# Side-chain edits in a minibinder against a clostridial DUF4315 protein

## The starting design and how it sat

The starting design was a three-helix minibinder of 94 residues, which laid its first and third helices along a helical stretch of its target, a DUF4315 family protein from Clostridia. All structures and binding outcomes described here were computed, not measured.

Target sequence: MSKEKTLRISEETEVMQATGVPAQETEEVSTALATEIIADLKKQLEEAKEEAKEWEESWNMCREQVRALSRQSDIISMVLRMDNVELLDLAFGFVRGCYNQQIKKEQEAENNGEM

Starting binder sequence: GVNVLLIALRLLGFMKAFLEILQDPIEKTKARGRPEHEEALKVYEEIEKESKKLIKKHEKLIEKGEITEDKGVKIHKENSKIMKKFQNALEKYR

Here is the predicted structure of the unmutated complex.
């Protein structure tokens, strides 16, 4: 809400008093203008809250994507340098276990409606 | 060797994916157009510019056939550093 709207209310109240308008009518006009200002401020506040929520969600998604990408790059760089089959078999078993656990958690979240 | 070339190609692919991820915060920060976000935007755009330079540098190494194991390690380290720089920037400008 701008200072212009507040200034307009003050100016309109002064003009109405100077023209001999009864105090009750002057008060009713000032209250109506104040109510309009309050409603506009509430609308601006709700719009700002929604924008902040959308920004936070986008920020979190980007952060998670980059972190996952960086970890994937580290893991693949290490695995592609390995040449001991017994150690590769062990790593495969662990990765398969982690993958299966992630799929199970995604299925549980979808079934419970938490997605 | 063949394994080293495969590693370099995979690392290049990861950097290209990273560049795509960078576009979202850059575009959204520009769209908001608020003065308090100018510092964050400048940092994100600097990281984008550095990422494009790294991609070109690594493409030239692959094109020349000059990929060694040591250069593959260096490519990975350079990629990791800039991804970390972006992660730090995201935390700072949350």
């Amino acid at each position: 809400m701008s200072k212009e709207k507040t200034l307009r209310i003050s100016e309109e109240t002064e003009v109405m008093q100077a023209t001999g308008v009864p105090a009750q009518e002057t008060e009713e006009v000032s209250t109506a203008l104040a109510t309009e200002i309050i409603a506009d401020l509430k609308k601006q506040l709700e719009e700002a809250k929604e924008e902040a929520k959308e920004w936070e969600e986008s920020w979190n998604m980007c952060r998670e994507q980059v972190r996952a990408l960086s970890r994937q790059s580290d893991i693949i760089s290490m695995v592609l340098r390995m040449d001991n089959v017994e150690l590769l078999d062990l790593a495969f078993g662990f990765v398969r276990g982690c993958y299966n656990q992630q799929i199970k958690k995604e299925q549980e979240a979808e079934n419970n409606g938490e997605m | 060797g063949v394994n080293v070339l495969l590693i370099a190609l995979r690392l290049l692919g990861f950097m290209k994916a990273f560049l795509e991820i960078l576009q979202d915060p850059i575009e959204k920060t520009k769209a908001r157009g608020r003065p308090e976000h100018e510092e964050a935007l400048k940092v994100y755009e600097e990281i984008e510019k550095e990422s494009k330079k790294l991609i070109k540098k690594h493409e030239k190494l692959i094109e020349k056939g000059e990929i060694t194991e040591d250069k593959g390690v260096k490519i990975h380290k350079e990629n990791s550093k800039i991804m970390k720089k972006f992660q730090n920037a995201l935390e700072k400008y949350r």

At one end of the interface, binder Arg32 and Arg34 formed salt bridges with target Glu51, close to the target's Trp55 and Trp59. In the middle, binder Phe14, Phe18, Met83 and Phe86 covered a largely nonpolar strip that included target Cys62, Val66 and Leu69. At the other end, binder His76 hydrogen-bonded to target Asp74, and binder Ile7 rested on target Leu80.

Each mutant was made from the best design so far, called the reference, and compared with it. The starting design was the first reference.

## Phe18Val

Binder Phe18, in helix 1, lay against target Val66 and was shortened to valine. The predicted change in binding was a decrease. The mutant could not be placed on the target with confidence, so its contacts were unknown. Valine probably lacked the reach to cover the nonpolar strip, and it also suits a helix less well. Phe18 was kept.

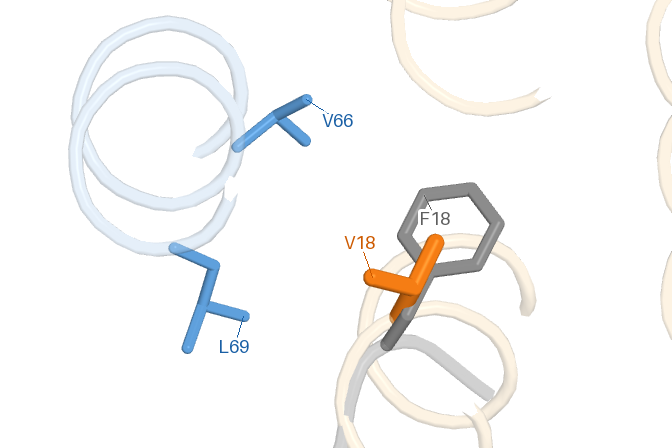
Phe18Val near target Val66 and Leu69, with the old side chain in gray, the new one in orange and target residues in blue. Only one of the repeated predictions is pictured each time, with dashes for its possible hydrogen bonds; some don't hold up in repeat predictions, and the text doesn't count them.

## Ala17Leu

Binder Ala17, also in helix 1, touched target Leu69. Compared with the reference, the binder carrying Ala17Leu showed about the same predicted affinity. Leucine met only that same target residue, while binder His76 and Glu91 lost some packing. The extra bulk apparently found little new surface to cover, and the edit was dropped.

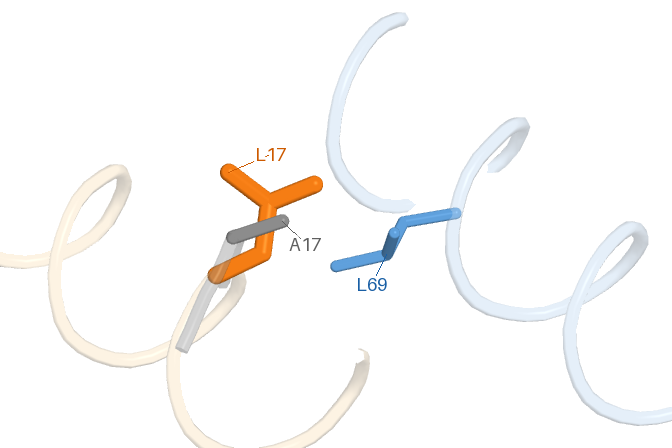
Ala17Leu beside target Leu69.

## Leu90Ile + Glu91Trp

In helix 3, binder Leu90 contacted target Trp59, Cys62 and Arg63 and made a backbone hydrogen bond to Trp59. Its neighbor Glu91 touched the same tryptophan and formed a salt bridge with target Arg63. Together, Leu90Ile + Glu91Trp tended to leave predicted binding alone.

Ile90 retained only the packing against target Trp59 and Arg63, Trp91 found no lasting partner, and binder Arg94 lost its salt bridge to target Glu56. However, binder Pro25, Tyr44 and Phe86 all gained contact with target Trp59, which may have offset the losses. Neither edit was retained.

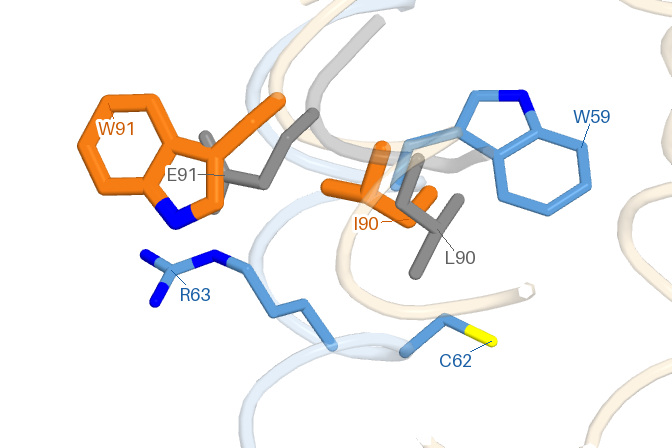
Leu90Ile + Glu91Trp with target Trp59, Cys62 and Arg63.

## Phe14Trp

From helix 1, binder Phe14 spanned target Leu69, Gln72, Ser73 and Ile76. The Phe14Trp mutant was predicted to be less able to bind the target. Tryptophan reached the same residues, but binder His76 lost its packing against target Ser73 and Ser77. The larger ring may have disturbed the fit nearby, although Ala17Leu had shed those contacts without penalty. The reference stood.

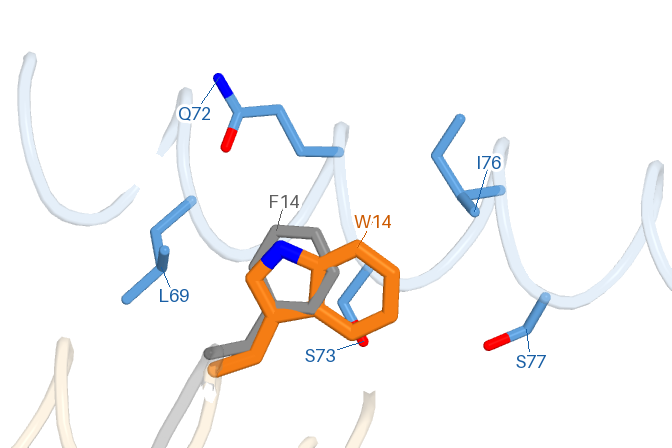
Phe14Trp among target Leu69, Gln72, Ser73, Ile76 and Ser77.

## Asn88Asp

Binder Asn88, in helix 3, had no stable contact with the target and was changed to aspartate. Predicted affinity was roughly maintained. Asp88 likewise found no partner, so the added charge probably lay too far from the interface to matter. Binder His76 and Glu91 lost some packing at no evident cost, and the edit was set aside.

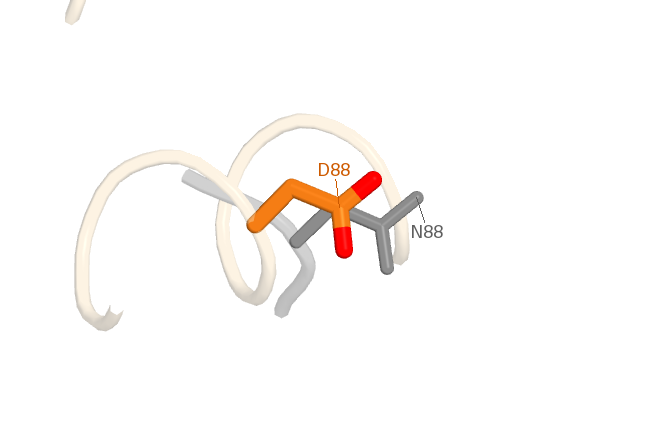
Asn88Asp, with no target residue near enough to be drawn.

## Asp24His + Leu90Ile

Binder Asp24, in helix 1, hydrogen-bonded to target Ser58, while binder Leu90 sat against target Trp59, Cys62 and Arg63. With Asp24His + Leu90Ile in place, the target was predicted to be engaged less well than by the reference. No reliable arrangement of the complex emerged, and both edits were discarded. Histidine may have been a poorer partner for the serine hydroxyl, especially since Leu90Ile had been tolerated in another pairing, but neither edit was tested alone.

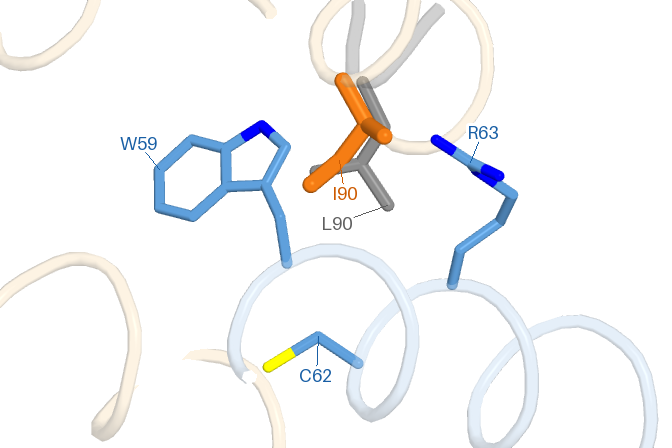
The Leu90Ile edit of this pair, with target Trp59, Cys62 and Arg63.

## His76Thr

Binder His76, in helix 3, lay across target Ser73, Asp74 and Ser77 and hydrogen-bonded to the aspartate. For His76Thr, the computed effect on binding was a decrease. The model was too uncertain for contacts to be read. Threonine can form hydrogen bonds, but it was presumably too short to replace the ring across this polar patch. His76 stayed.

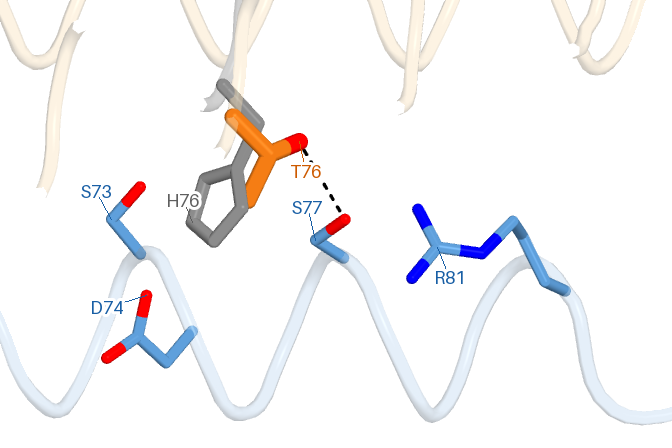
His76Thr facing target Ser73, Asp74, Ser77 and Arg81.

## Arg32Val + Glu69Phe

Binder Arg32, in helix 1, paired with target Glu51 and leaned on target Trp55, whereas binder Glu69, in helix 3, had no consistent target partner. Relative to the reference, the binder carrying Arg32Val + Glu69Phe showed a large loss of predicted affinity. It gave no trustworthy model of the complex and was not pursued. Valine offers neither the charge nor the length of arginine, which is a plausible cause, but the new phenylalanine could also have contributed.

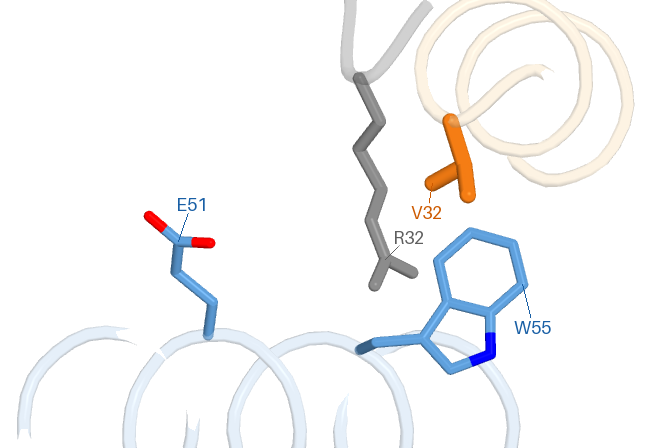
The Arg32Val edit of this pair, with target Glu51 and Trp55.

## Arg10Leu + Phe14Ser

In helix 1, binder Arg10 only grazed target Leu80, while binder Phe14 covered target Leu69, Gln72, Ser73 and Ile76. Changing them to leucine and serine, respectively, tended to leave modelled binding where it was. Leu10 settled against target Ile76, and Ser14 hydrogen-bonded to target Ser73. These contacts may have compensated for the missing ring, so an aromatic residue at position 14 was not essential in this combination. The reference was unchanged.

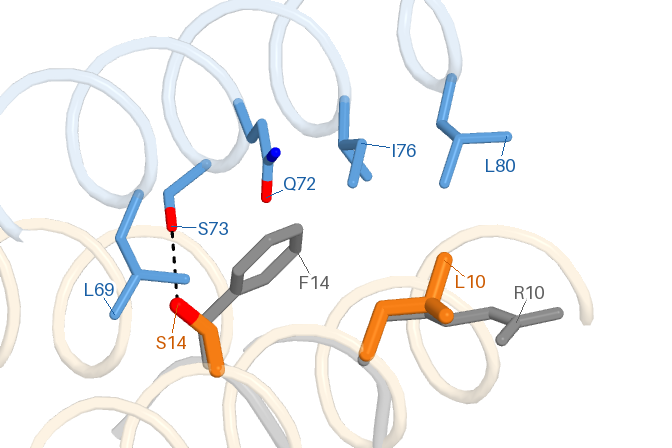
Arg10Leu + Phe14Ser along target Leu69, Gln72, Ser73, Ile76 and Leu80.

## Phe86Tyr

Binder Phe86, in helix 3, pressed against target Cys62 and Val66. Phe86Tyr was predicted to leave the binder far less able to bind, and its position on the target could not be established. Tyrosine adds only a hydroxyl, but in a snug nonpolar site that group may clash or be buried without a hydrogen-bond partner. Phe86 was retained.

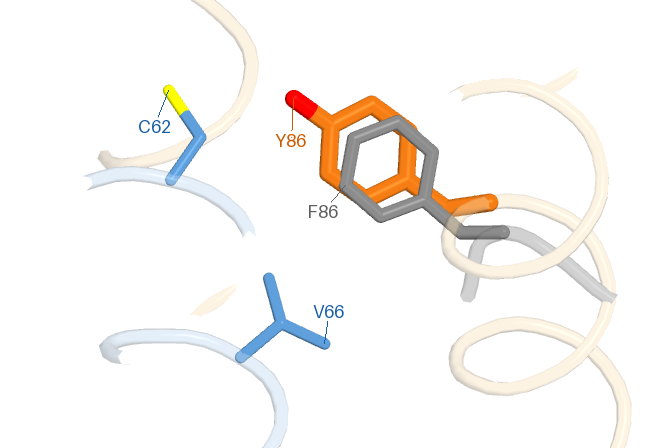
Phe86Tyr next to target Cys62 and Val66.

## Met83Ile

Binder Met83, in helix 3, contacted target Leu69 and Ser70 and was replaced by isoleucine. Computed affinity held about level. Ile83 merely brushed target Val66 and Ser70, and binder Phe18 shifted from target Val66 to Leu69. The neighboring ring may thus have covered for the shorter side chain. This mutant did not replace the reference.

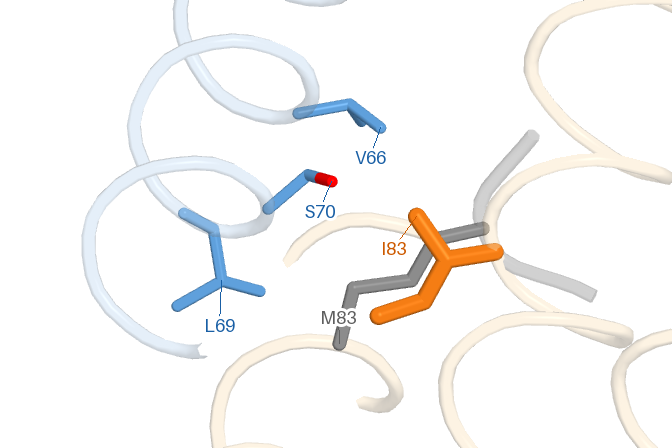
Met83Ile near target Val66, Leu69 and Ser70.

## Gln87Phe

One turn further along helix 3, binder Gln87 touched target Val66. With Gln87Phe in place, the modelled binder engaged the target about as well as the reference did. The ring lay against target Arg63 and Arg67, and binder Pro25 and Tyr44 reached target Trp59. Losses elsewhere included the salt bridge from binder Arg34 to target Glu51. The changes seemingly cancelled, and Gln87 remained.

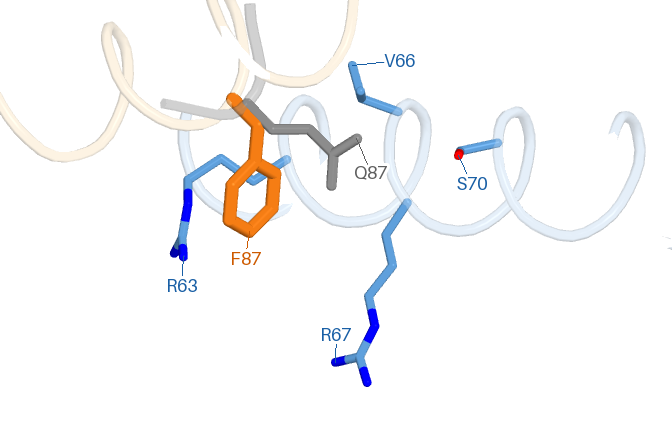
Gln87Phe with target Arg63, Val66, Arg67 and Ser70.

## Ile7Tyr

Early in helix 1, binder Ile7 contacted only target Leu80. The predicted change in binding for Ile7Tyr was an increase. Tyrosine kept that contact, extended to target Ser77 and Arg81, and hydrogen-bonded to the serine. Binder Ile21 also gained contact with target Leu69. A ring tipped with a hydroxyl probably suited this mixed surface, which offered both nonpolar packing and a polar partner. This mutant became the reference.

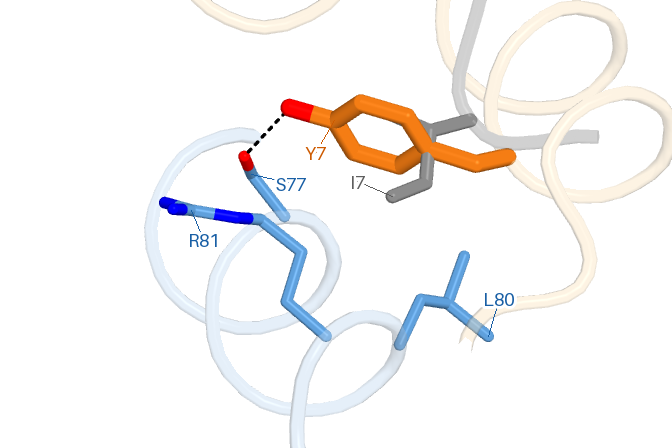
Ile7Tyr beside target Ser77, Leu80 and Arg81.

## Val73Met

In the new reference, binder Val73 in helix 3 rested against target Arg81. By comparison, the binder carrying Val73Met showed a loss of predicted affinity. Methionine touched the same arginine, so the contacts did not explain the result. Val73 was kept.

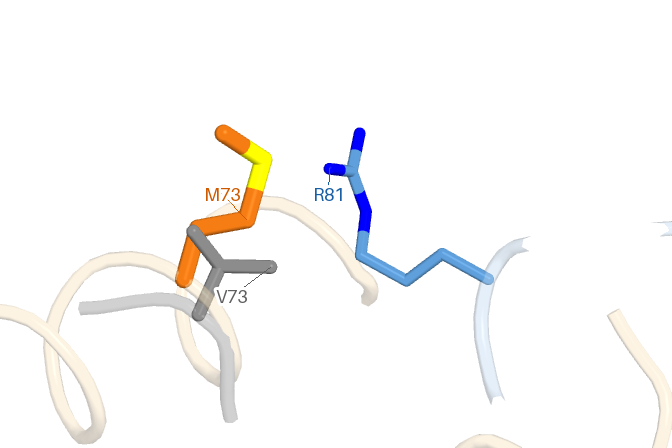
Val73Met next to target Arg81.

## Arg10Thr

Binder Arg10, in helix 1, now lay against target Leu80. Replacing it with threonine tended to improve predicted binding. Thr10 held that contact and binder Leu6 joined it, while distant binder Arg94 no longer sat close to the like charge of target Arg63. A smaller, uncharged residue may have let the helix fit better around the target leucine. The earlier Arg10Leu gave no independent test of this idea, because it came with Phe14Ser. Arg10Thr was carried forward with Ile7Tyr.

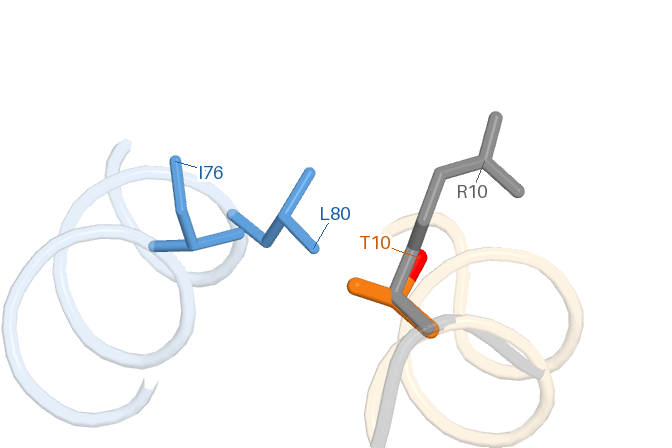
Arg10Thr near target Ile76 and Leu80.

## Pro25Phe + Met83Ile

Binder Pro25, in helix 1, touched target Cys62, and binder Met83, in helix 3, at this stage touched target Ser70. The Pro25Phe + Met83Ile mutant was predicted to be better able to bind the target. Phe25 spread over target Trp55, Trp59 and Cys62, and binder Thr29 also reached Trp55. Ile83 made only glancing contact with target Val66 and Ser70. Binder Lys28 let go of target Ser58, and binder His76 lost a hydrogen bond to target Ser73.

Met83Ile alone had been neutral in the starting design, so Pro25Phe was the likelier source of the gain, though it was not tested separately. It plausibly added aromatic packing while relieving the strain of a proline within a helix. Both edits entered the reference.

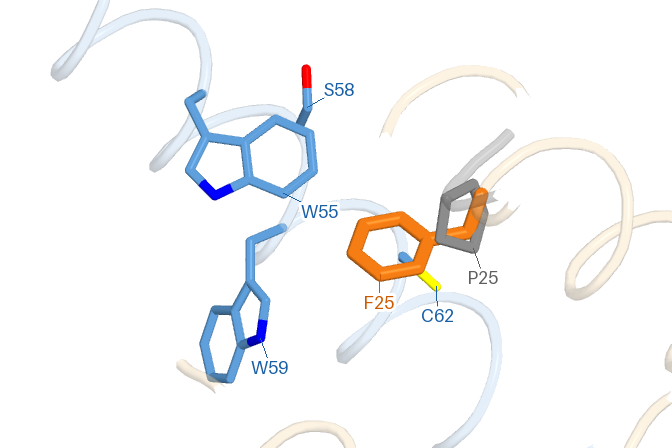
The Pro25Phe edit of this pair, with target Trp55, Ser58, Trp59 and Cys62.

## Gly1Met

Binder Gly1, in the N-terminal loop, scarcely reached target Asp83 and was changed to methionine. Expected affinity was essentially maintained. Met1 made the same marginal contact, probably because a loose chain end beside an acidic residue gave it little to pack against. The edit was not adopted.

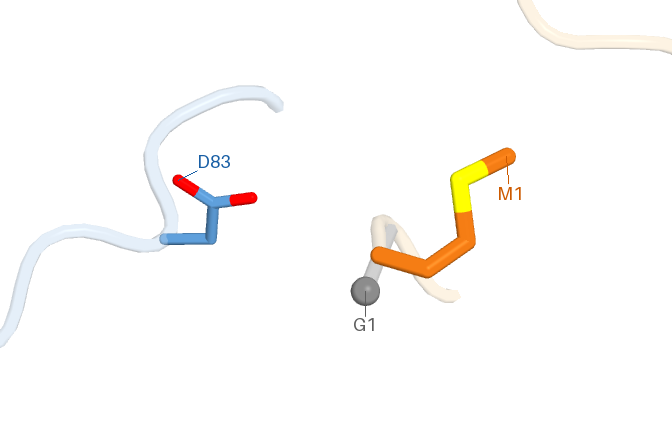
Gly1Met near target Asp83.

## The final design

The best design carried Ile7Tyr + Arg10Thr + Pro25Phe + Met83Ile, and its predicted binding was far better than that of the starting design. Its interface was modelled with confidence.

Final binder sequence: GVNVLLYALTLLGFMKAFLEILQDFIEKTKARGRPEHEEALKVYEEIEKESKKLIKKHEKLIEKGEITEDKGVKIHKENSKIIKKFQNALEKYR

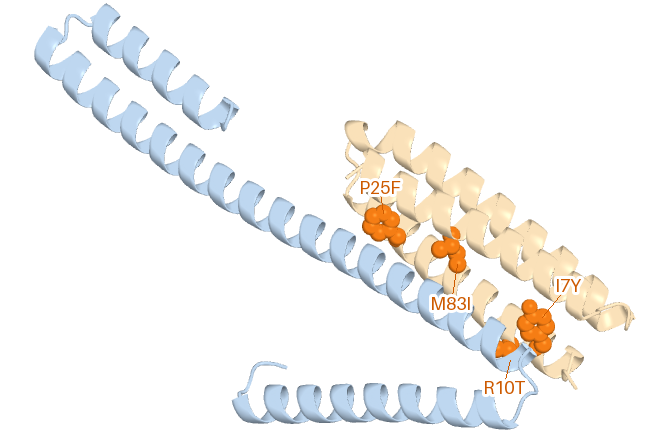
The whole final complex, with the target in pale blue, the binder in pale orange and the side chains that differ from the start as orange spheres.

## What this target wants from a binder

The predictions favored a nonpolar center with aromatic packing toward both ends. In the center, binder Phe18 and Phe86 covered target Val66. Toward one end, the best design placed phenylalanine at binder position 25 against target Trp55 and Trp59. Toward the other, tyrosine at position 7 and a small, uncharged threonine at position 10 suited the surface around target Leu80.

The favored designs also kept specific polar partners, with binder His76 at target Asp74 and binder Arg32 at target Glu51. The case for Arg32, like that for binder Asp24, rested on a double mutant. Binder positions 1, 17, 83, 87 and 88 tolerated the replacements tried, with no predicted gain from any of them alone.

The predictions argued against shortening binder Phe18 to valine or His76 to threonine, and against enlarging Phe14 to tryptophan or Val73 to methionine. Among single edits, they argued most strongly against a hydroxyl on Phe86. Added bulk was favored where it reached new target surface with matching chemistry, as when a tyrosine hydroxyl found a serine to bond with.